The target is alkyl hydroperoxide reductase AhpD from a member of the Planctomycetota, and the sequence shown may be only one domain of it. The site poses a mixed chemical problem. Helices offer small and greasy side chains, a nearby loop exposes acidic groups and backbone atoms, and arginines sit among them. A binder has to cover the nonpolar surface without stranding charge or leaving polar groups unanswered. The binder here is a 66-residue minibinder whose first helix does most of the touching. Every structure and every change in binding described below is computed from models; none has been tested at the bench.

Target sequence: MTIATPALDLLRDTLPDELKDIRLNLSSLIGGEHLQPQQTLGIALAAAEFLKCRVLAASLQSDIRAGLASMAPAMISDAIAAAGLMAMNTVYYRFRHMIGKESYESRPARLRMSRLAQPATSKIDFEFMSLGCAALAGCEACIKNHEASLVHLGESEDACHDAVRIAAVISATACGLQ

Starting binder sequence: NSSEEIEKQIENAERILAILIQLLPVLIRRFKRSGDKDTIKEIKKIVKRIKAIIKIIKELKKEQKQ

The two are predicted to dock like this:
């Protein structure tokens, strides 16, 4: 089962010959075996939003609206929310991990994260988006937490691997659209 | 074409138009960095597509008023 991505395809075709491998990776991205197509697009959009690549985010939003109909508003809303929350959380939790002091670890974060508990789509979809953003940020603690959460929710390691592969390809694509 | 279908087509076309417009600065910066004449060909293609989609939007809006 596939979803057409004409706007993403337009951006893919715009990438220069030096990024030929990335064009090929984008072409195979939607056909991943361990995620639903809508999950792939949601992770890709969250990654593009996290990377602040406007044209890529706009293209993914356009393809989501055209291809997911009634699911599109919730998916776009959660991708934006996941990117914003992970931008905050990866700064904070990387600090706590790197400093390594018990006094910081026992301190309440005092950061609001209510969207994580009540996402517009699903806990699983939001966690995949968050994992992709955590990988982009290189936040070890965030990566472990979100992967563990997904496995606890019944998702496979293969699905988590695919989520990170999507974020990696989007990162390279954003580099080529600068 | 129902009125709802025409409105969705206009919305989709306007999103594509915005994307094409956002691609122009990307390609212009690439040309400034490299001088690659293939980039000029891509810019010309994008401008042609912008003109075509503007025409489509105008025609859809006329149909919507009928």
């Amino acid at each position: 089962m596939t979803i057409a991505t004409p706007a993403l395809d337009l951006l893919r075709d715009t990438l220069p010959d030096e990024l030929k491998d990335i064009r090929l990776n984008l072409s195979s991205l939607i056909g991943g075996e361990h995620l639903q197509p809508q999950q792939t697009l949601g992770i890709a959009l969250a990654a593009a939003e996290f990377l602040k690549c406007r044209v890529l985010a706009a293209s993914l939003q356009s393809d989501i609206r055209a291809g997911l109909a009634s699911m599109a508003p919730a998916m776009i809303s959660d991708a934006i929310a996941a990117a914003g929350l992970m931008a905050m959380n990866t700064v904070y939790y990387r600090f706590r991990h790197m400093i390594g002091k018990e006094s910081y670890e026992s301190r309440p974060a005092r950061l609001r994260m209510s969207r994580l508990a009540q996402p517009a789509t699903s806990k699983i979809d939001f966690e995949f988006m968050s994992l992709g953003c955590a990988a982009l940020a290189g936040c070890e603690a965030c990566i472990k937490n979100h992967e563990a959460s997904l496995v606890h929710l019944g998702e496979s390691e293969d699905a988590c691997h695919d989520a990170v592969r999507i974020a990696a390809v989007i990162s390279a694509t954003a580099c080529g659209l600068q | 074409n129902s009125s709802e279908e025409i409105e969705k087509q206009i919305e989709n076309a306007e999103r594509i138009l915005a994307i094409l417009i956002q691609l122009l600065p990307v390609l212009i910066r690439r040309f400034k960095r490299s001088g690659d004449k293939d980039t000029i060909k891509e810019i010309k293609k994008i401008v042609k597509r912008i003109k075509a989609i503007i025409k489509i939007i105008k025609e859809l809006k006329k149909e919507q008023k009928q």

In the starting model, binder Leu23 lies against target Leu10, Leu11 and Val55, with Leu20 on Leu10, Ile19 on Ala58 and Ser59, Gln22 on Val55, and Val26 on Leu177. Binder Arg15 rests on Ser62 and Arg65, a neighbor of like charge. Binder Arg30 covers Pro16, and its side chain hydrogen-bonds to the backbone of Thr14 and Gly176.

The first mutant is Leu27Asn + Arg29Leu + Arg30Trp. Leu27 grazes target Thr14, Arg29 grazes Leu177 and Gln178, and Arg30 makes the loop contacts just described. The mutant comes out far behind in the prediction, and the parent sequence stays. The model finds no dependable placement for it, so there are no new contacts to read. One plausible factor is the loss of Arg30's positive charge and hydrogen bonds, though three mutations share the result.

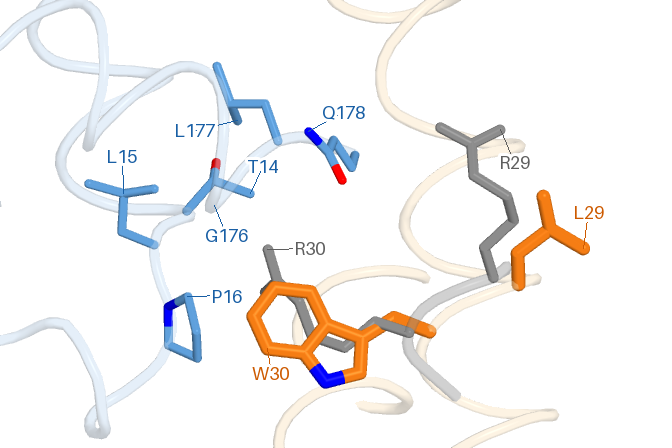
Arg29Leu and Arg30Trp near target Thr14, Leu15, Pro16, Gly176, Leu177 and Gln178, with the old side chains gray, the new ones orange and the target blue, the mutant laid onto the earlier pose. These views use one predicted model apiece and draw its polar contacts as dashes; the text counts only contacts that most of the models share.

Next comes Leu27Lys + Arg30Lys, which keeps a positive charge at position 30 and adds one beside target Thr14. This mutant is predicted to bind much more weakly, and the parent sequence is kept. Again the binder has no reliable position in the model. Lysine carries arginine's charge but has fewer hydrogen-bonding groups, which may matter here; the new charge at 27 could equally contribute.

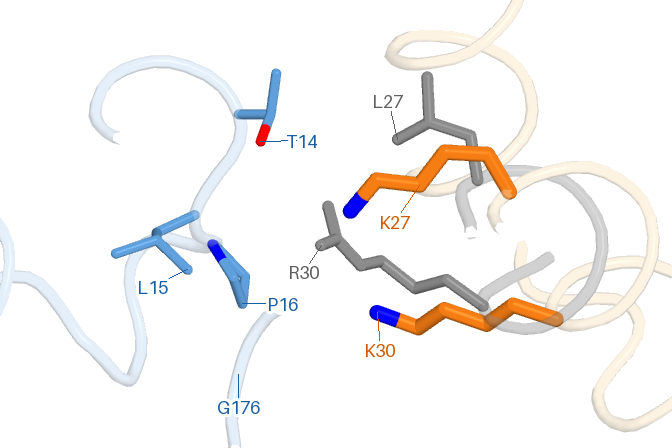
Leu27Lys and Arg30Lys near target Thr14, Leu15, Pro16 and Gly176.

Gln22Tyr + Arg30Val alters the residue resting on target Val55 and the arginine at the loop. The pair is predicted to be highly damaging, so the parent sequence is unchanged. No trustworthy pose emerges. Valine cannot form side-chain hydrogen bonds to the loop backbone, a likely part of the loss, but the bulkier Tyr22 is not ruled out.

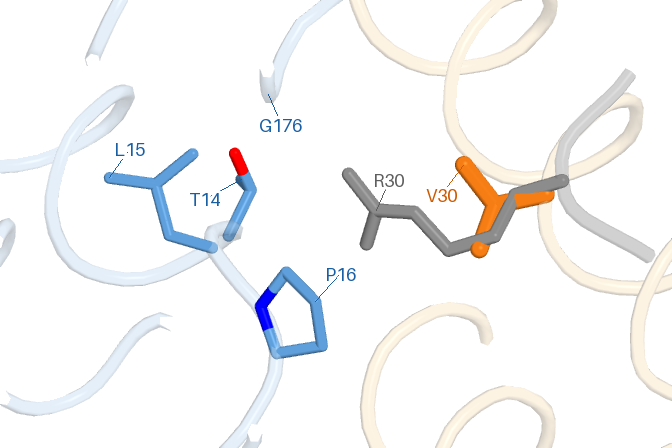
Arg30Val near target Thr14, Leu15, Pro16 and Gly176.

In Ile19Val + Arg30Lys + Arg49His, Ile19 starts against target Ala58 and Ser59, Arg30 holds the loop, and Arg49, on the second helix, skims Leu10. The mutant falls far behind in the prediction and is not carried forward. Its placement is too uncertain to yield contacts. Valine is smaller than isoleucine and may cover less of the surface, but the model cannot separate that from the other two mutations.

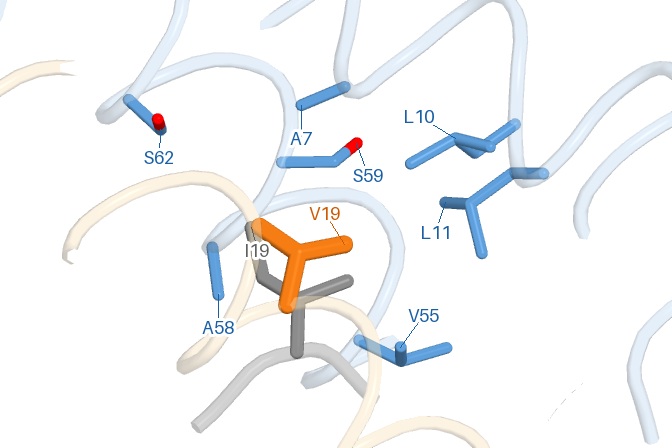
Ile19Val near target Ala7, Leu10, Leu11, Val55, Ala58, Ser59 and Ser62.

Leu20His + Leu27Val + Arg30Met changes the leucine on target Leu10, the leucine beside Thr14, and the loop-binding arginine. It is expected to reduce affinity greatly, and the parent sequence remains. The modeled complex is unresolved once more. Methionine is uncharged and lacks arginine's hydrogen-bond donors, while His20 is more polar than the leucine it replaces; either could contribute.

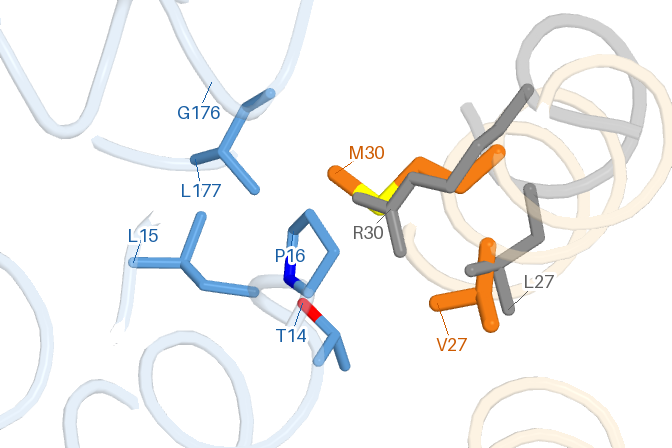
Leu27Val and Arg30Met near target Thr14, Leu15, Pro16, Gly176 and Leu177.

The mutant Arg15Val + Gln22Asp + Leu23Phe leaves Arg30 alone. Arg15 touches target Ser62 and Arg65, Gln22 touches Val55, and Leu23 covers Leu10, Leu11 and Val55. The prediction is again strongly unfavorable, and the parent sequence stands. With no firm pose, the contacts cannot say why. A negative charge facing nonpolar Val55 is one reasonable suspect.

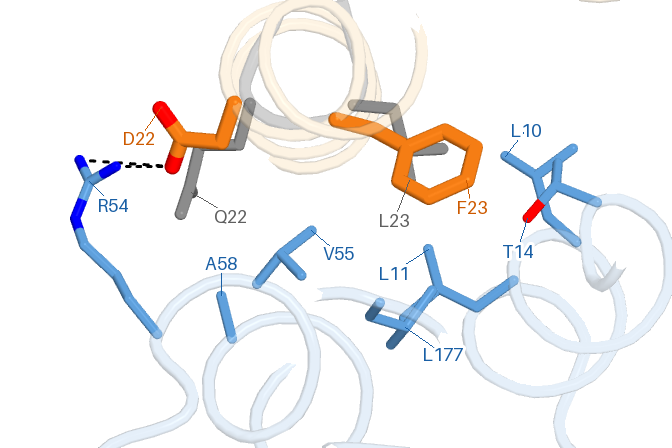
Gln22Asp and Leu23Phe near target Leu10, Leu11, Thr14, Arg54, Val55, Ala58 and Leu177.

Ile16Met + Lys65Asn pairs a residue that lightly touches target Ala7 and Ser62 with one near the end of the second helix that has no steady contact. This mutant comes out ahead in the prediction and becomes the new parent sequence. Met16 now rests on Pro6 and Ala7, while Asn65 still touches nothing steadily. Methionine's long, flexible nonpolar chain probably suits this patch, though the pair was not split.

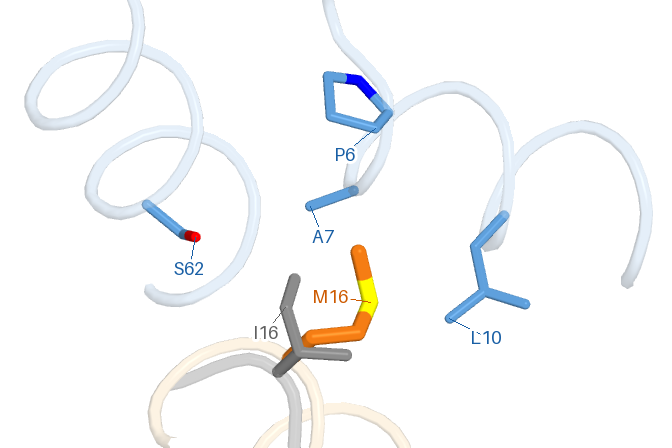
Ile16Met near target Pro6, Ala7, Leu10 and Ser62.

On this parent, Arg15 also hydrogen-bonds to target Ser62, and Arg33 hydrogen-bonds to the backbone of Gln178. Arg15Thr + Leu23Phe + Arg33Leu alters both, along with the leucine over Leu10, Leu11 and Val55. The mutant is predicted to bind far more weakly, so the Met16 parent is retained. No dependable pose is found. Leu33 cannot replace the side-chain hydrogen bond, one possible cost among three.

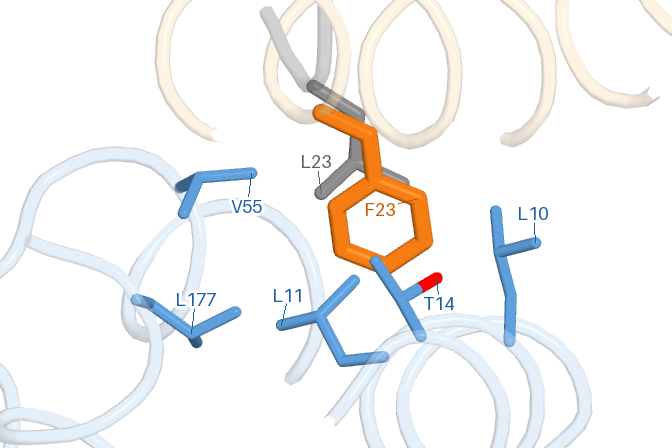
Leu23Phe near target Leu10, Leu11, Thr14, Val55 and Leu177, with the mutant laid onto the earlier pose.

Gln22Met + Leu23Gln makes one position greasier and its neighbor more polar. Gln22 starts on target Val55, and Leu23 on Leu10, Leu11 and Val55. The pair is predicted to be severely damaging and is dropped. This time the pose is readable: Met22 reaches Arg54, Val55 and Ala58, but Gln23 keeps only Leu11. Arg15 loses its bond to Ser62, Leu20 leaves Leu10, and Arg30 loses its bond to Gly176. Polar glutamine in a nonpolar setting is the likelier problem, since Met22 adds contacts.

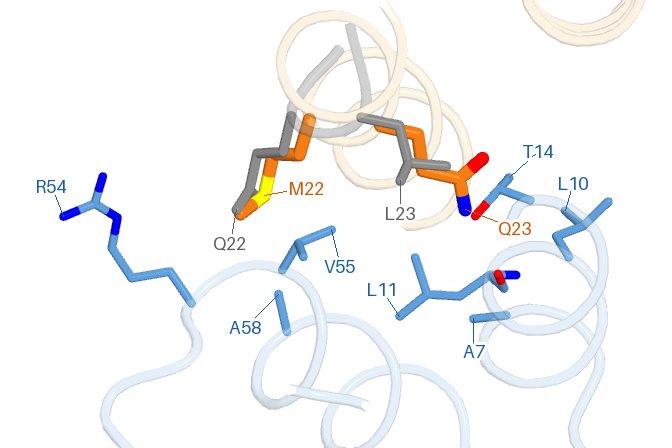
Gln22Met and Leu23Gln near target Ala7, Leu10, Leu11, Thr14, Arg54, Val55 and Ala58.

Arg15Tyr + Arg29Phe + Arg30Leu swaps three arginines for an aromatic, another aromatic and an aliphatic residue. The old side chains touch target Ser62 and Arg65, graze Leu177 and Gln178, and hold the Thr14–Gly176 loop region, respectively. The mutant lands far behind in the prediction; the parent sequence does not change. The binder shifts to a different pose, where Tyr15 meets Arg65, Ala69 and Ala72, Phe29 covers Leu11, Thr14, Val55 and Leu177, and Leu30 sits on Leu10. Greasy contact is plentiful, so its amount does not explain the result; losing three positive charges may.

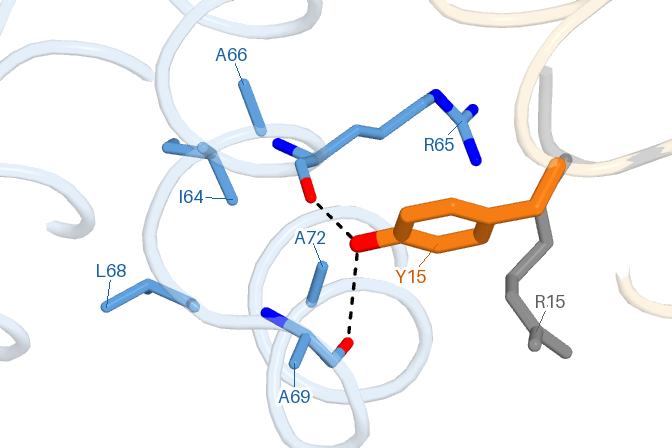
Arg15Tyr near target Ile64, Arg65, Ala66, Leu68, Ala69 and Ala72, with the old binder laid onto the new pose.

Asn12Asp + Ser34Arg + Glu42Lys changes the charge pattern. Asn12 grazes target Ala66, while Ser34 and Glu42 have no steady contact. The mutant is predicted to be advantageous and becomes the parent sequence. Arg34 forms a salt bridge with Glu18; Lys42 lies on Thr14 and hydrogen-bonds to the backbone of Leu15, despite nearby Arg23. Asp12 still only grazes Ala66. Lys8 gains a hydrogen bond to the Ala66 backbone, while Arg15 loses its bond to Ser62. Positive charge near the acidic loop is the likely benefit, shared between positions 34 and 42.

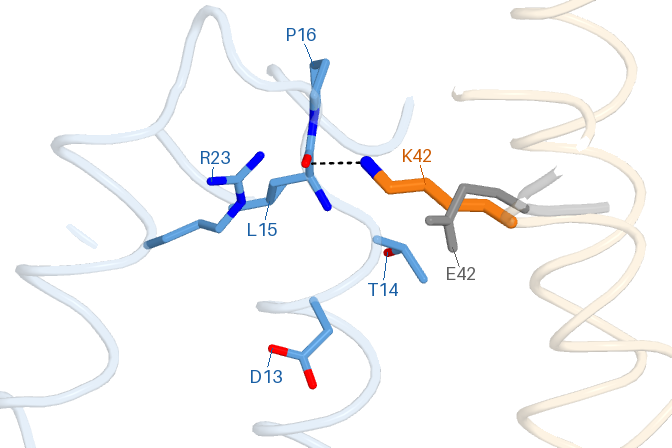
Glu42Lys near target Asp13, Thr14, Leu15, Pro16 and Arg23.

Asp12Thr + Ala18Pro + Leu20Ala follows. Asp12 skims target Ala66, Ala18 has no steady contact, and Leu20 rests on Leu10. The mutant is expected to reduce affinity sharply and is set aside. Ala20 scarcely reaches Leu10, Thr12 loses touch with Ala66, and the Lys8 hydrogen bond disappears. Proline tends to disrupt a helix when placed within it, a plausible reason for a loss this size, alongside the smaller side chain at 20.

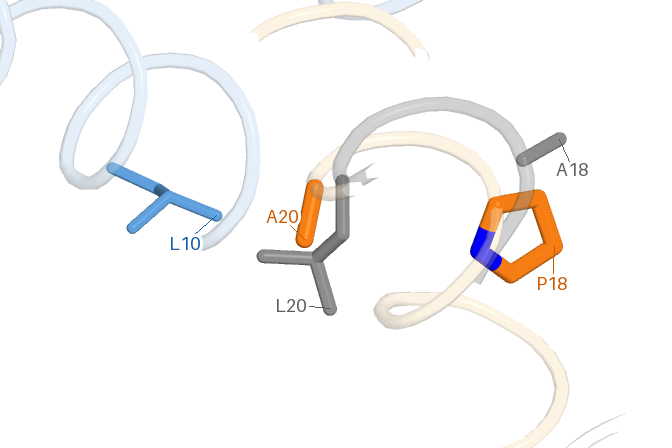
Ala18Pro and Leu20Ala near target Leu10.

Lys8Asn + Leu27Val removes the side chain that hydrogen-bonds to the Ala66 backbone and trims the leucine near Thr14. The mutant comes out behind in the prediction, plainly but not drastically, and the parent sequence holds. Asn8 makes no steady contact, Val27 still grazes Thr14, and Lys42 loses its bond to the Leu15 backbone. Asparagine's shorter side chain may fail to reach Ala66, though Leu27Val could share the blame.

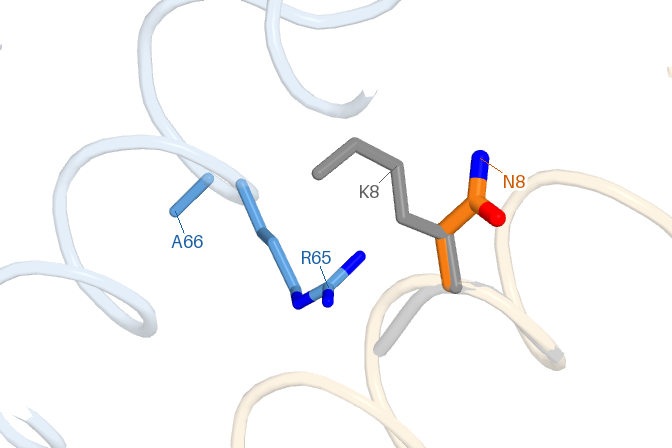
Lys8Asn near target Arg65 and Ala66.

Asp12Ile + Ile19Val + Arg30Trp touches three sites at once: Asp12 by target Ala66, Ile19 on Ala58 and Ser59, and Arg30 on Pro16 and the Thr14 backbone. The prediction places the mutant far below the parent sequence, which continues. No reliable pose is available. Loss of charge at position 30 is a consistent explanation, but not an isolated one.

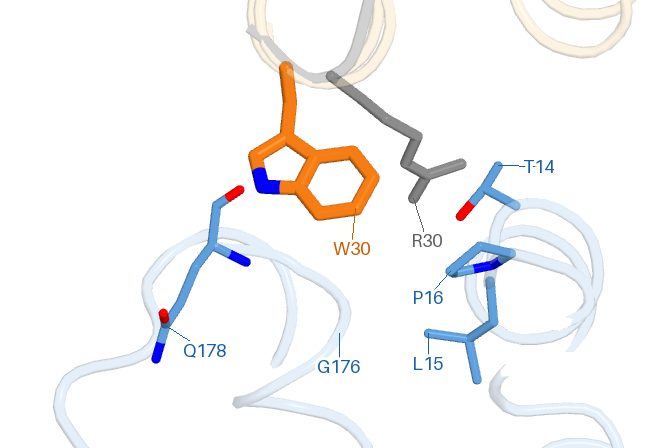
Arg30Trp near target Thr14, Leu15, Pro16, Gly176 and Gln178, with the mutant laid onto the earlier pose.

Arg29Lys + Arg30Glu + Lys42Glu reverses charge at two positions that serve the loop: Arg30 by Pro16 and Thr14, and Lys42 by Thr14 and Leu15. Arg29 only grazes Leu177 and Gln178. The mutant is predicted to be strongly damaging and is not kept. The binder adopts another pose, with Glu30 in a salt bridge to Arg65 and touching Ala58, Gln61 and Ser62, and Glu42 resting on Arg54. Negative charges probably suit the acidic loop poorly, even though they find arginines elsewhere.

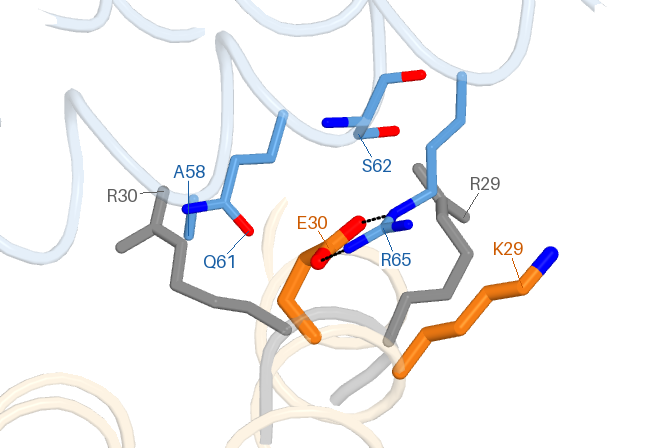
Arg29Lys and Arg30Glu near target Ala58, Gln61, Ser62 and Arg65, with the old binder laid onto the new pose.

Leu20Met + Gln22Met + Val26Ile works along the greasy face, where the old residues rest on target Leu10, Val55 and Leu177, respectively. The mutant is predicted to bind more tightly and becomes the parent sequence. Met20 keeps Leu10, Met22 spans Arg54, Val55 and Ala58, and Ile26 covers Val55 as well as Leu177. Ile46, on the second helix, gains contact with Leu10. Greater nonpolar coverage is the likely gain, with no way to apportion it among the three.

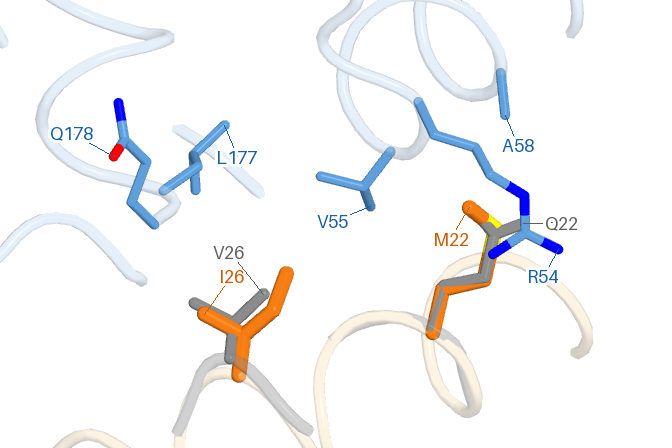
Gln22Met and Val26Ile near target Arg54, Val55, Ala58, Leu177 and Gln178.

Met16Leu + Met22Phe + Leu27Tyr also exchanges nonpolar residues, introducing two aromatics. Met16 rests on target Pro6 and Ala7, Met22 on Arg54, Val55 and Ala58, and Leu27 on Thr14. The mutant trails far behind in the prediction, leaving the parent sequence in place. Leu16 adds Leu10 and Tyr27 gains a hydrogen bond to Thr14, but Phe22 keeps only Val55, while Ile19 loses Ala58 and both Leu23 and Ile26 lose Val55. The rigid, bulky aromatics may disturb their neighbors' fit.

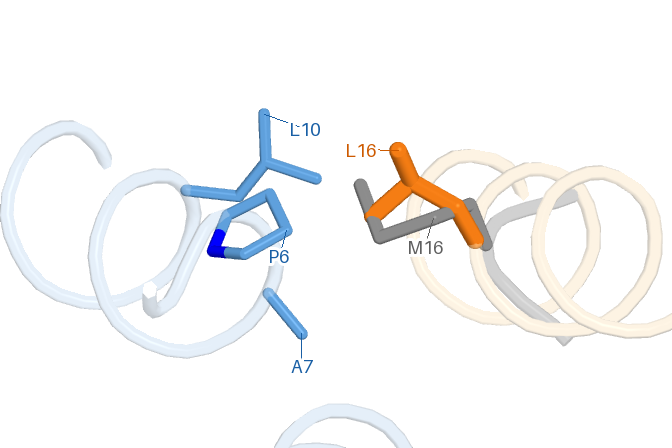
Met16Leu near target Pro6, Ala7 and Leu10.

The best design overall is therefore the parent sequence carrying Ile16Met, Lys65Asn, Asn12Asp, Ser34Arg, Glu42Lys, Leu20Met, Gln22Met and Val26Ile. It is predicted to bind far more tightly than the starting design.

Final binder sequence: NSSEEIEKQIEDAERMLAIMIMLLPILIRRFKRRGDKDTIKKIKKIVKRIKAIIKIIKELKKEQNQ

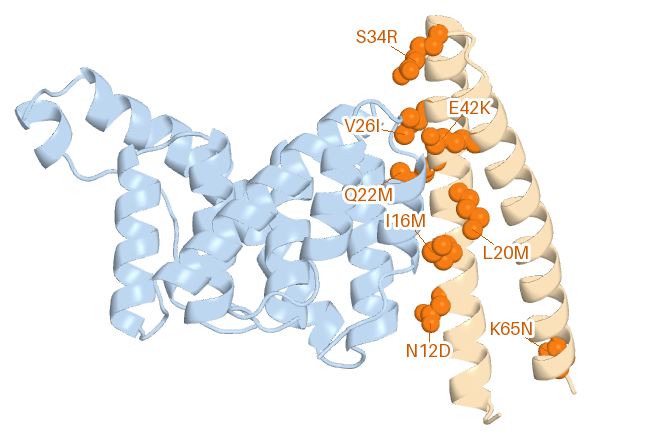
The whole final complex, with the target pale blue, the binder pale orange, and the side chains that differ from the start shown as orange spheres.

The predictions favor a binder with a continuous nonpolar stripe on its first helix. Leu23 is central, over target Leu10, Leu11 and Val55; mutants with phenylalanine or glutamine there all fall far behind, always alongside other mutations. Ile19 suits Ala58 and Ser59, and both mutants with valine there do poorly. Flexible methionines serve at 16, 20 and 22, and isoleucine at 26. Met22 also appears in a failing mutant, so it does not rescue a polar residue at 23. Leucine remains the favored choice at 27, where asparagine, lysine, valine and tyrosine all occur in losing mutants.

Around the loop, the predictions favor positive side chains that can hydrogen-bond: Arg30 to the backbone of Thr14 and Gly176, Lys42 to that of Leu15, and Arg34 opposite Glu18. At position 30, tryptophan, lysine, valine, methionine, leucine and glutamate all belong to mutants far behind, though never alone. Lys8 appears useful at the Ala66 backbone, and Arg15 beside Ser62 outlasts valine, threonine and tyrosine, with the same caveat. What to avoid is polarity within the nonpolar stripe, negative charge facing the acidic loop, proline inside the helix, and bulky aromatics squeezed among well-fitted neighbors. Binder Asp38 still sits near target Asp17, a like-charge pairing that no mutant here examines.